# Side-chain changes in a helical minibinder against a Burkholderia carrier domain-containing protein

The starting design was a 64-residue minibinder that laid three helices against a carrier domain-containing protein from the Burkholderia cepacia complex. All structures and effects on binding were predicted by computation rather than measured.

Target sequence: MSNDTRDTVRTFLQGLTNRPFIDQEENLFERGLLTSLTAMAVVDWIETTFGFTVEGDDLTQANLGSIRAIAAYIDSRLTGAAPVAAGGNACATNAA

Starting design: SLAEQASLITAVANAPPSEHESKLNDFKSFVEREVARLSKESPELAAKGRKGAESRIEKLEALA

Here is the predicted structure of the unmutated complex.
């Protein structure tokens, strides 16, 4: 479930930063593991791997500041936090 | 900074057609400055970051 996403993110970031282990709670920007520029490499990887577009407004430390934050952001996008579909209520007939 | 980067990307996405190229050039200039700065500390990370930024630039150009 979300553990698979977290492990996938950790593996990528450990390879990107050439670190043997990154704690899921560690602040990536404060530790110097990511900068604003290298965050673009992470975002490109997310879009390619998970098949959704990261909007400019989503480029925040709340979303990208740690492995746990990145995994939570990805899970939120993948599990269909789609307000338009939920607001339509037609989904109740489609929920099958 | 991340906030500056997000603001520049949003400016391109929201720019009217007459300003799109100008806003894109602003973002490209930001990317070049960040690449130059990071290259002094870690050329490998700078190259990876540049590649990610170029991918974003391509997507923003497609909006034009």
């Amino acid at each position: 479930m979300s553990n698979d996403t977290r492990d996938t993110v950790r593996t990528f970031l450990q390879g990107l930063t050439n670190r043997p282990f990154i704690d899921q709670e560690e602040n990536l920007f404060e530790r110097g593991l990511l900068t604003s520029l290298t965050a673009m490499a992470v975002v490109d990887w997310i879009e390619t791997t998970f098949g959704f577009t990261v909007e400019g407004d989503d480029l925040t430390q709340a979303n990208l500041g740690s492995i746990r934050a990145i995994a939570a952001y990805i899970d939120s996008r993948l599990t269909g936090a789609a307000p338009v579909a939920a607001g339509g209520n037609a989904c109740a007939t489609n929920a099958a | 900074s991340l906030a500056e980067q997000a603001s520049l990307i949003t400016a391109v996405a929201n720019a009217p057609p007459s300003e799109h190229e100008s806003k894109l050039n602003d973002f490209k200039s930001f990317v070049e400055r960040e690449v130059a700065r990071l290259s002094k500390e870690s050329p490998e990370l700078a190259a990876k970051g540049r590649k990610g930024a170029e991918s974003r630039i391509e997507k923003l150009e497609a909006l034009a």

On the binder's first helix, Leu2 rested against target Phe29, Leu59, Thr60 and Gln61, and Ala6 also met Leu59. Binder Gln5 lay against target Ser36 and Met40, and binder Ile9 against target Met40 and Gly56. The second helix brought Glu34 and Val35 onto target Leu37. Along the third, binder Leu45 and Lys48 met target Leu16, Ala53 met target Met40, and Ser55 hydrogen-bonded to target Asp44, while Arg56 and Lys59 formed salt bridges with target Glu47. Each variant was made by changing the best binder so far, the incumbent, and was compared with it.

1. The Gln5Glu form was predicted to perform better against the target than the starting design. Glutamate kept this first-helix position against target Ser36 and Met40 but, lacking the amide donor, lost the hydrogen bond to the Ser36 backbone. Binder Glu34 also lost its bond to Ser36, while the backbones of binder Ser1 and Leu2 gained bonds to it. The benefit may have come from this reseating of the amino terminus. Gln5Glu was carried forward.

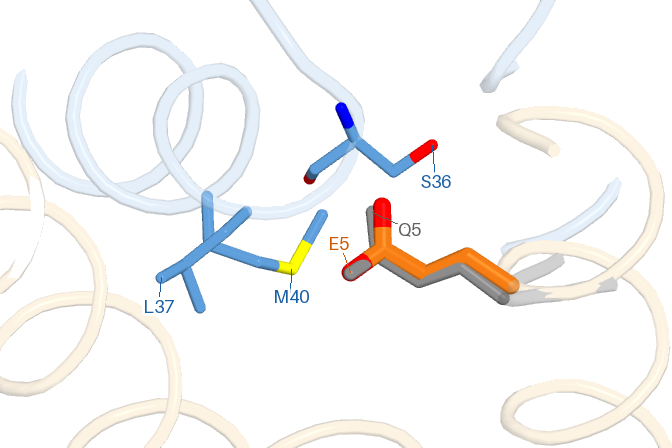
Gln5Glu beside target Ser36, Leu37 and Met40, with the old side chain in gray, the new one in orange and target residues in blue. Dashes in these pictures mark polar contacts in a single prediction; only those that persist from model to model count as bonds in the text.

2. When the binder took on Glu34Val/Ala46Gln/Ser55Thr, its modelled engagement with the target was severely impaired. Binder position 34 still leaned on target Leu37, and position 46 still only grazed it. The clearest difference was on the third helix, where Thr55 retained a hydroxyl but lost serine's hydrogen bond to target Asp44. Valine and threonine also branch close to the backbone, which can strain a helix, but no single change could be blamed.

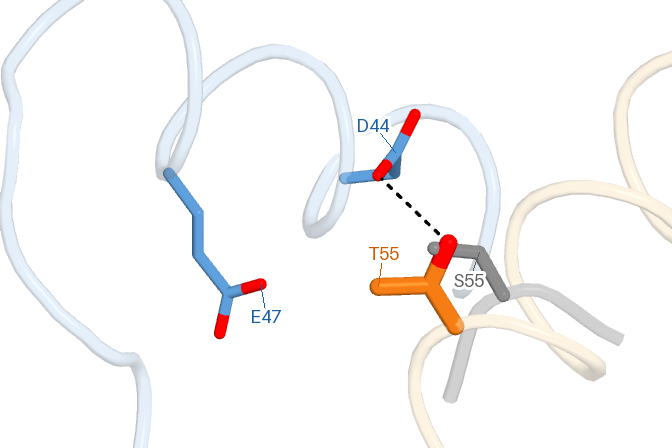
Ser55Thr with target Asp44 and Glu47.

3. The binder carrying Phe30Ser/Gly52Met/Arg56Met fell far short of the incumbent in predicted binding. It could not be placed reliably on the target, so its contacts were unknown. Previously, binder Phe30 had rested on target Ser36, Gly52 had skimmed target Met40, Ala41 and Asp44, and Arg56 had bonded to target Glu47 and the Val54 backbone. Losing the ring, crowding the space over the glycine or removing the positive charge could each have contributed.

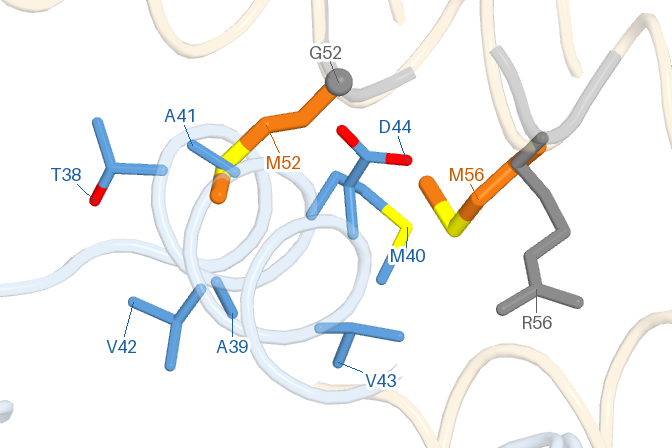
Arg56Met and Gly52Met, superimposed on the earlier design's pose, with target residues Thr38 through Asp44.

4. The computed effect of Ser55Lys was to leave binding much as it was. Serine's hydrogen bond to target Asp44 gave way to a salt bridge and packing with the same residue. Lysine suits an acidic partner, but the cost of desolvating and ordering its long side chain may have offset the attraction. The incumbent kept Ser55.

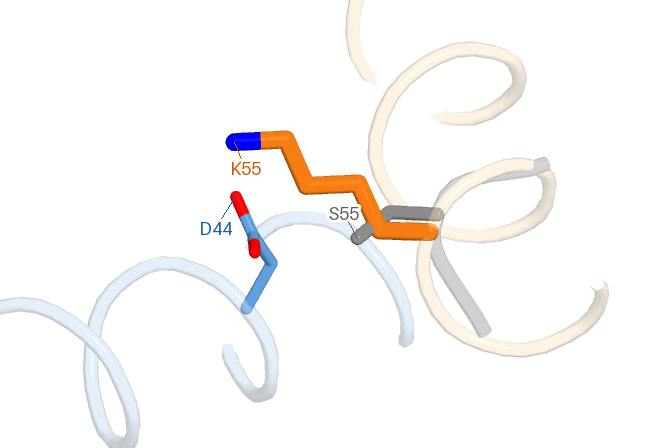
Ser55Lys with target Asp44.

5. Calculations indicated that Leu45Phe was roughly neutral toward complex formation. Leucine, on the binder's third helix, had contacted target Leu16 and Thr38, and the ring extended this to target Thr17 and Leu33. Covering more of this patch with a nonpolar group apparently offered little, and the change was not retained.

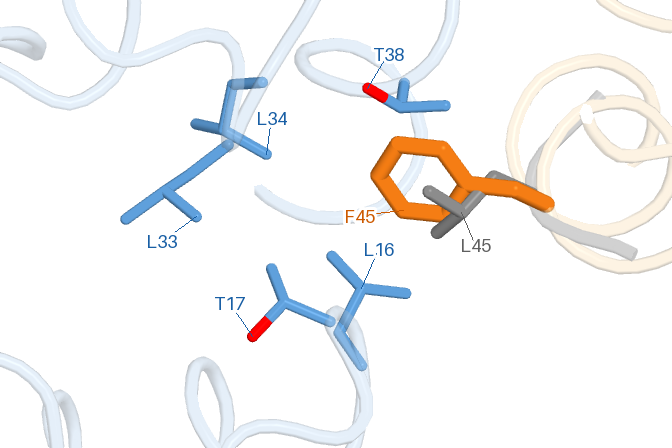
Leu45Phe with target Leu16, Thr17, Leu33, Leu34 and Thr38.

6. The Leu2Ile variant was expected to bind about as well as the incumbent. Isoleucine kept the contacts with target Phe29 and Leu59 and the backbone hydrogen bond to target Ser36, but no longer reached Thr60 or Gln61. This suggested that the hydrophobic part of the site mattered more than its polar rim. Binder Leu2 stayed in place.

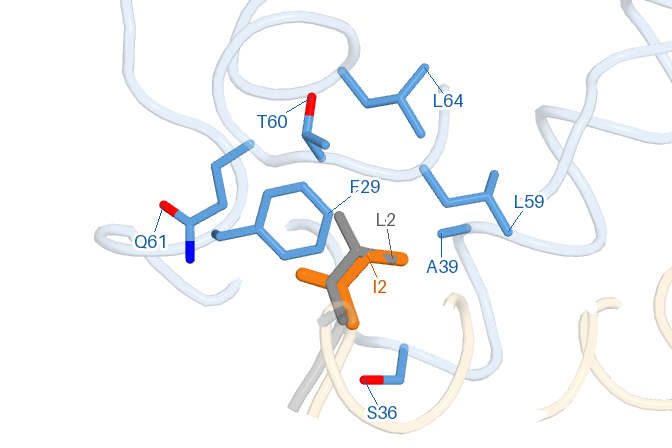
Leu2Ile among target residues including Phe29, Ser36, Leu59, Thr60 and Gln61.

7. Against the target, the Leu45Gln form performed better than the incumbent in the predictions. Glutamine exchanged leucine's packing against target Leu16 and Thr38 for a hydrogen bond to the Leu16 backbone. Nearby, binder Glu44 gained a hydrogen bond to target Asn18, and binder Lys48 gained one to the backbone of target Gly15. Since phenylalanine had brought no gain, this edge of the interface seemed to reward polar pairing over added bulk. The variant became the incumbent.

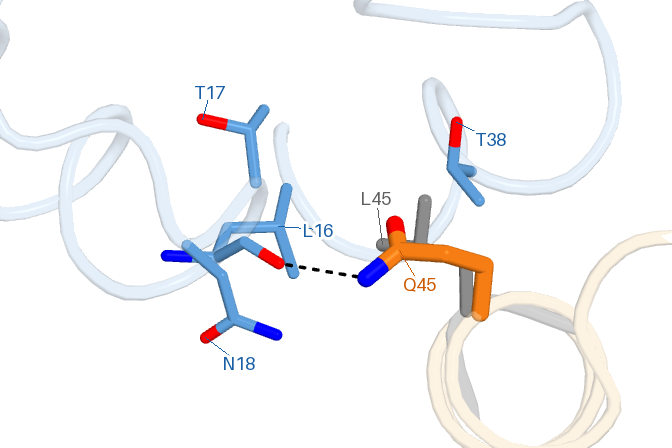
Leu45Gln with target Leu16, Thr17, Asn18 and Thr38.

8. With Ala62Lys, the binder's engagement with the target was predicted to be preserved. Neither residue made a lasting target contact from this position near the end of the third helix. Binder Ser55 lost its packing against target Asp44 at no evident cost, and the incumbent stood.

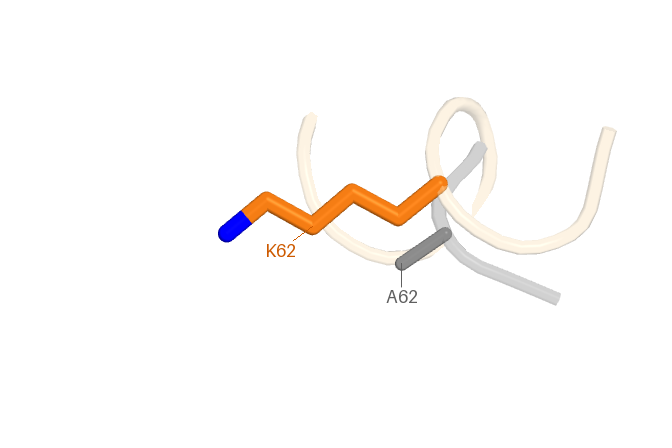
Ala62Lys, with no target residue near enough to be drawn.

9. The binder carrying Glu41Ile matched the incumbent in modelled binding. This second-helix position had no persistent contact with the target before or after, which probably explained why exchanging a charge for a hydrophobic group mattered so little. The change was set aside.

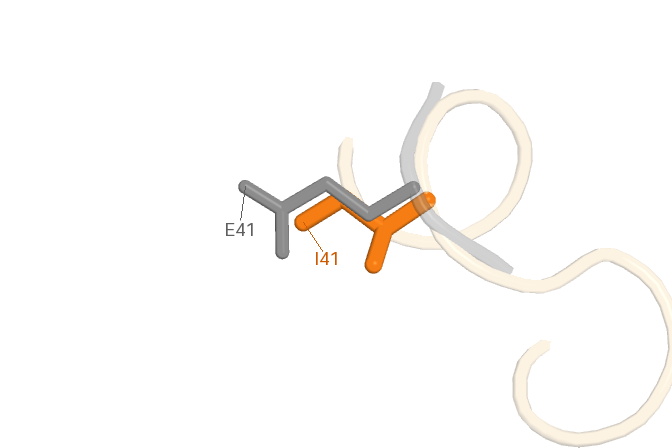
Glu41Ile, with no target residue within drawing distance.

10. Thr10Leu left predicted binding essentially unchanged. On the first helix, threonine's hydrogen bond to target Asp57 was replaced by leucine lying against target Gly56 and Asp57. The new packing may have compensated for the lost bond, or neither may have contributed much. The incumbent kept Thr10.

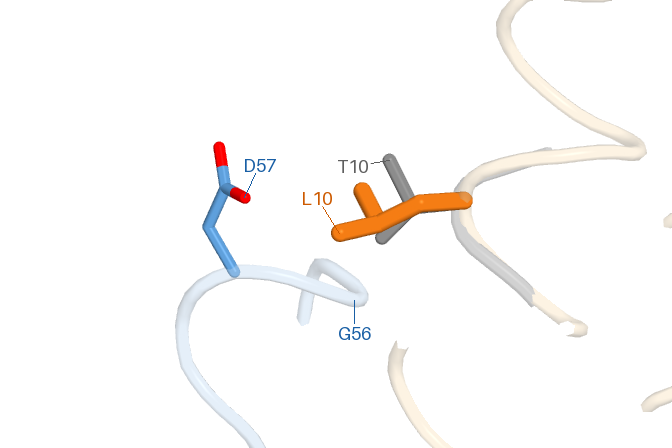
Thr10Leu with target Gly56 and Asp57.

11. According to the calculations, Ala53Phe strongly disfavored complex formation. Alanine's methyl group had sat against target Met40, and no dependable arrangement of the complex emerged with phenylalanine. The likeliest reading was that the third helix approached the target too closely here to accommodate a ring, however well aromatic groups pair with methionine elsewhere.

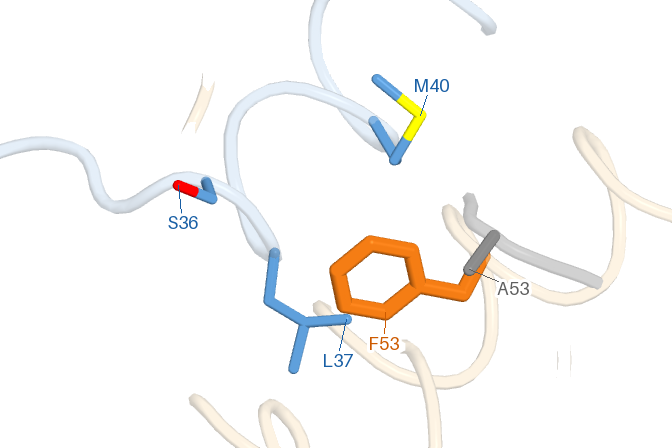
Ala53Phe, superimposed on the earlier design's pose, with target Ser36, Leu37 and Met40.

12. The Glu5Tyr variant was expected to bind the target less well. Whereas glutamate had lain against target Ser36 and Met40, tyrosine met Ala39, Met40 and Leu59. Binder Ile9 shifted from target Met40 to Leu59, and binder Phe27 and Phe30 gained contact with Met40. Hydrogen bonds were lost between the binder's Leu2 backbone and target Ser36, and between binder Lys48 and the target's Leu16 backbone. The ring appeared to rearrange the packing at the expense of more useful polar contacts.

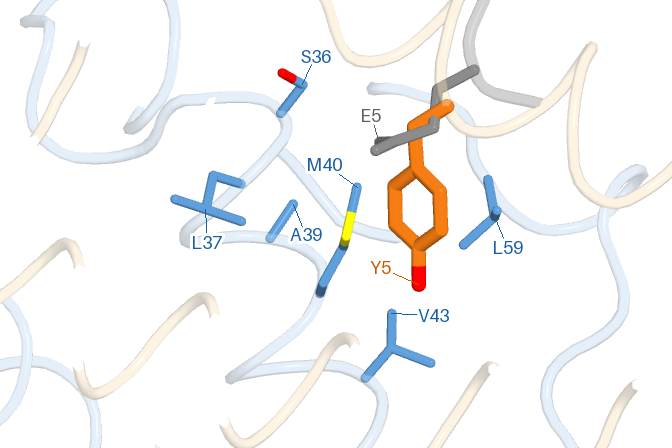
Glu5Tyr among target residues including Ser36, Ala39, Met40 and Leu59.

13. The Glu5Asp/Leu38Ala/Gln45Phe form was computed to perform worse than the incumbent. Binder Asp5 still met target Ser36 and Met40, but the binder's Leu2 lost its backbone bond to Ser36 and its contact with target Gln61, while gaining target Leu64. Binder Ala38 kept only a faint contact with target Leu37. Binder Phe45 lay against target Leu16, Thr17 and Thr38 without glutamine's hydrogen bond, and the bond from binder Glu44 to target Asn18 also disappeared. The lost polar contacts offered a plausible explanation, although the three changes could not be separated.

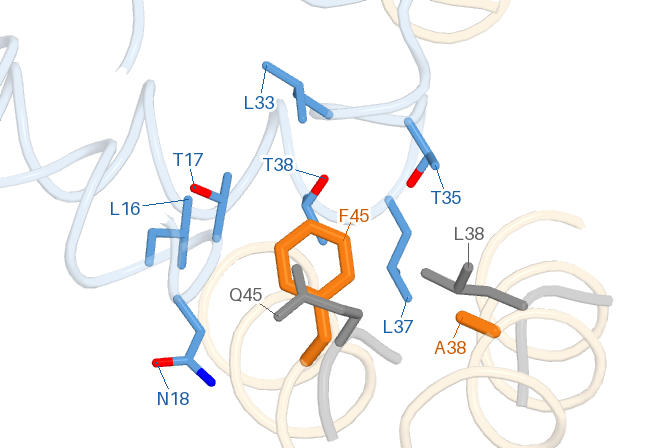
Gln45Phe and Leu38Ala with target residues including Leu16, Thr17, Asn18, Leu37 and Thr38.

14. Once the binder took on Ala46Gly, its predicted engagement was impaired. Alanine had only brushed target Leu37, and glycine made no stable contact. Farther along the third helix, target Met40 lost binder Ala53 and met binder Arg56 instead. Because glycine favors helices much less than alanine does, a loosened helix may have mattered more than the small contact lost.

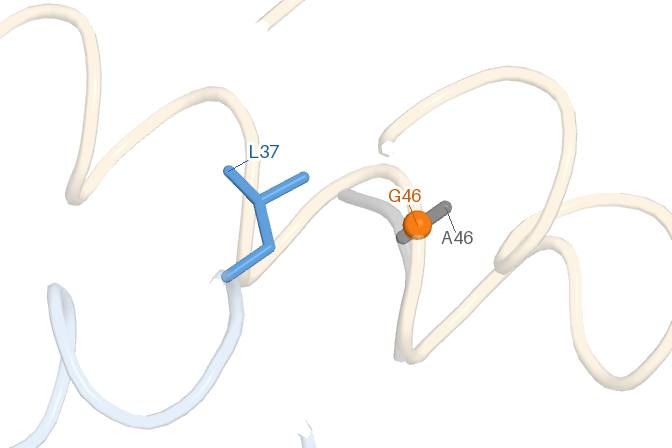
Ala46Gly with target Leu37.

15. The binder carrying Ser18Gly was on a par with the incumbent in computed binding and was not adopted. Neither residue engaged the target from this site on the second helix. Binder Arg56 again gained contact with target Met40, suggesting that this contact alone had not caused the decline with Ala46Gly.

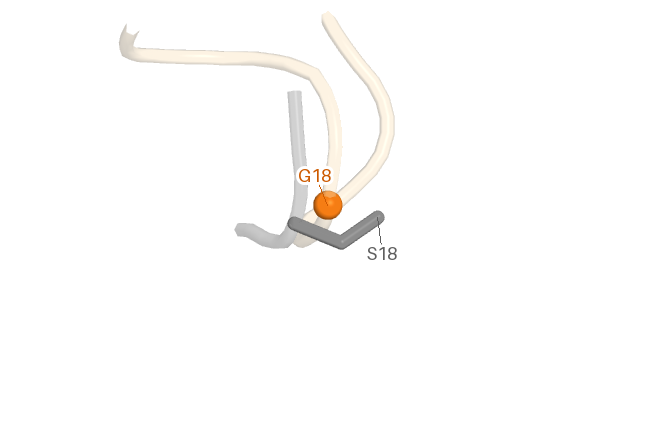
Ser18Gly, with no target residue close enough to appear.

16. The modelled effect of Val31Leu/Leu38Ile/Gln45Ala was to weaken binding. On the second helix, position 31 remained at the fringe of target Leu37, while Ile38 settled more closely against target Thr35 and Leu37 than leucine had. Binder Ala45 lost the hydrogen bond to the target's Leu16 backbone and scarcely reached target Thr38. That loss was a reasonable suspect, though it was not tested alone.

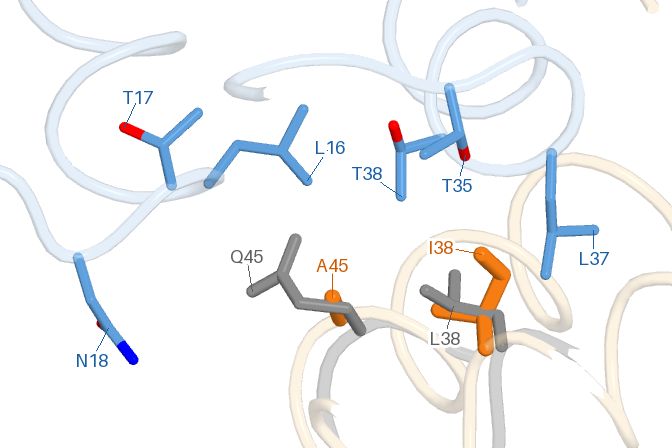
Leu38Ile and Gln45Ala with target residues including Leu16, Thr35, Leu37 and Thr38.

17. Calculations indicated that Leu2Pro heavily disfavored complex formation. Proline retained contact with target Phe29 but lost Leu59, Thr60 and Gln61, along with the backbone hydrogen bond to target Ser36. New packing by binder Ile9, Arg56 and Lys59 did not compensate. Proline has a short reach and no backbone amide hydrogen, and comparison with the tolerated isoleucine pointed to target Leu59 and Ser36 as the important losses.

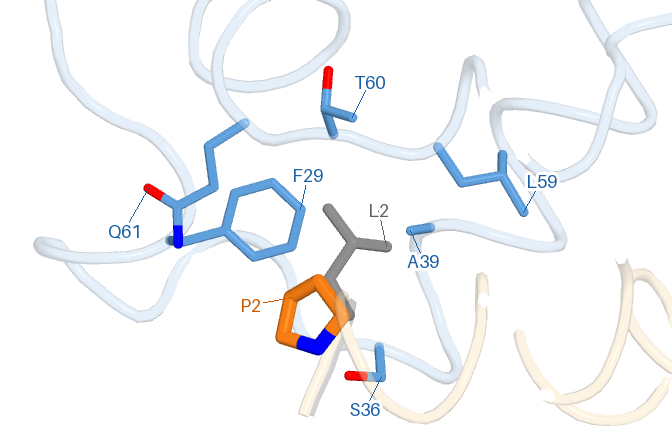
Leu2Pro with target Phe29, Ser36, Ala39, Leu59, Thr60 and Gln61.

18. The Glu4Leu/Arg37Glu/Ser55Lys variant was predicted to bind better than the incumbent. Binder positions 4 and 37, on the first and second helices, made no sustained target contact in either form. Binder Lys55 lay against target Asp44 without serine's hydrogen bond. These contacts did not explain the gain, and Ser55Lys alone had been neutral in an earlier incumbent, so no single change could be credited. All three were retained.

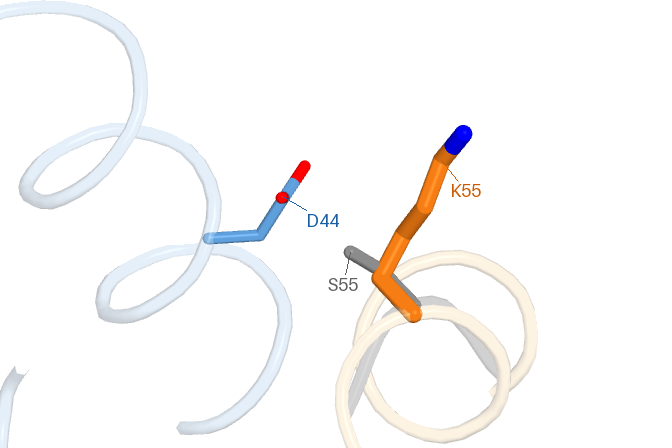
Ser55Lys beside target Asp44.

The best design overall carried Glu4Leu/Gln5Glu/Arg37Glu/Leu45Gln/Ser55Lys. Its interface was modelled with confidence, and its predicted binding was far better than that of the starting design.

Final design: SLALEASLITAVANAPPSEHESKLNDFKSFVEREVAELSKESPEQAAKGRKGAEKRIEKLEALA

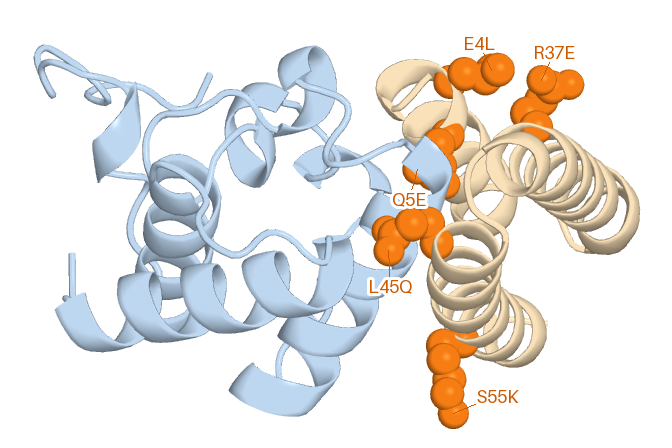
The whole final complex, with the target in pale blue, the binder in pale orange and side chains that differ from the start as orange spheres.

Taken together, the predictions favored a closely fitted nonpolar center bordered by polar contacts. On the first helix, they favored leucine or isoleucine at position 2 to reach target Phe29 and Leu59, an amino-terminal backbone free to bond with target Ser36, and glutamate over glutamine or tyrosine at position 5. Binder Ala6 on target Leu59, Ile9 and a small residue at 53 on target Met40, and Glu34 and Val35 on target Leu37 completed the center. At one edge, glutamine was preferred at position 45, bonding to the target's Leu16 backbone with support from binder Glu44 and Lys48. At the other, serine or lysine at 55 suited target Asp44, and the positive charges of binder Arg56 and Lys59 paired with target Glu47, although neither was changed in isolation. The predictions argued against proline at position 2, an aromatic ring at 5 or 53, and glycine at 46, and, less certainly because other changes accompanied them, against bulk at 52 or loss of the charge at 56.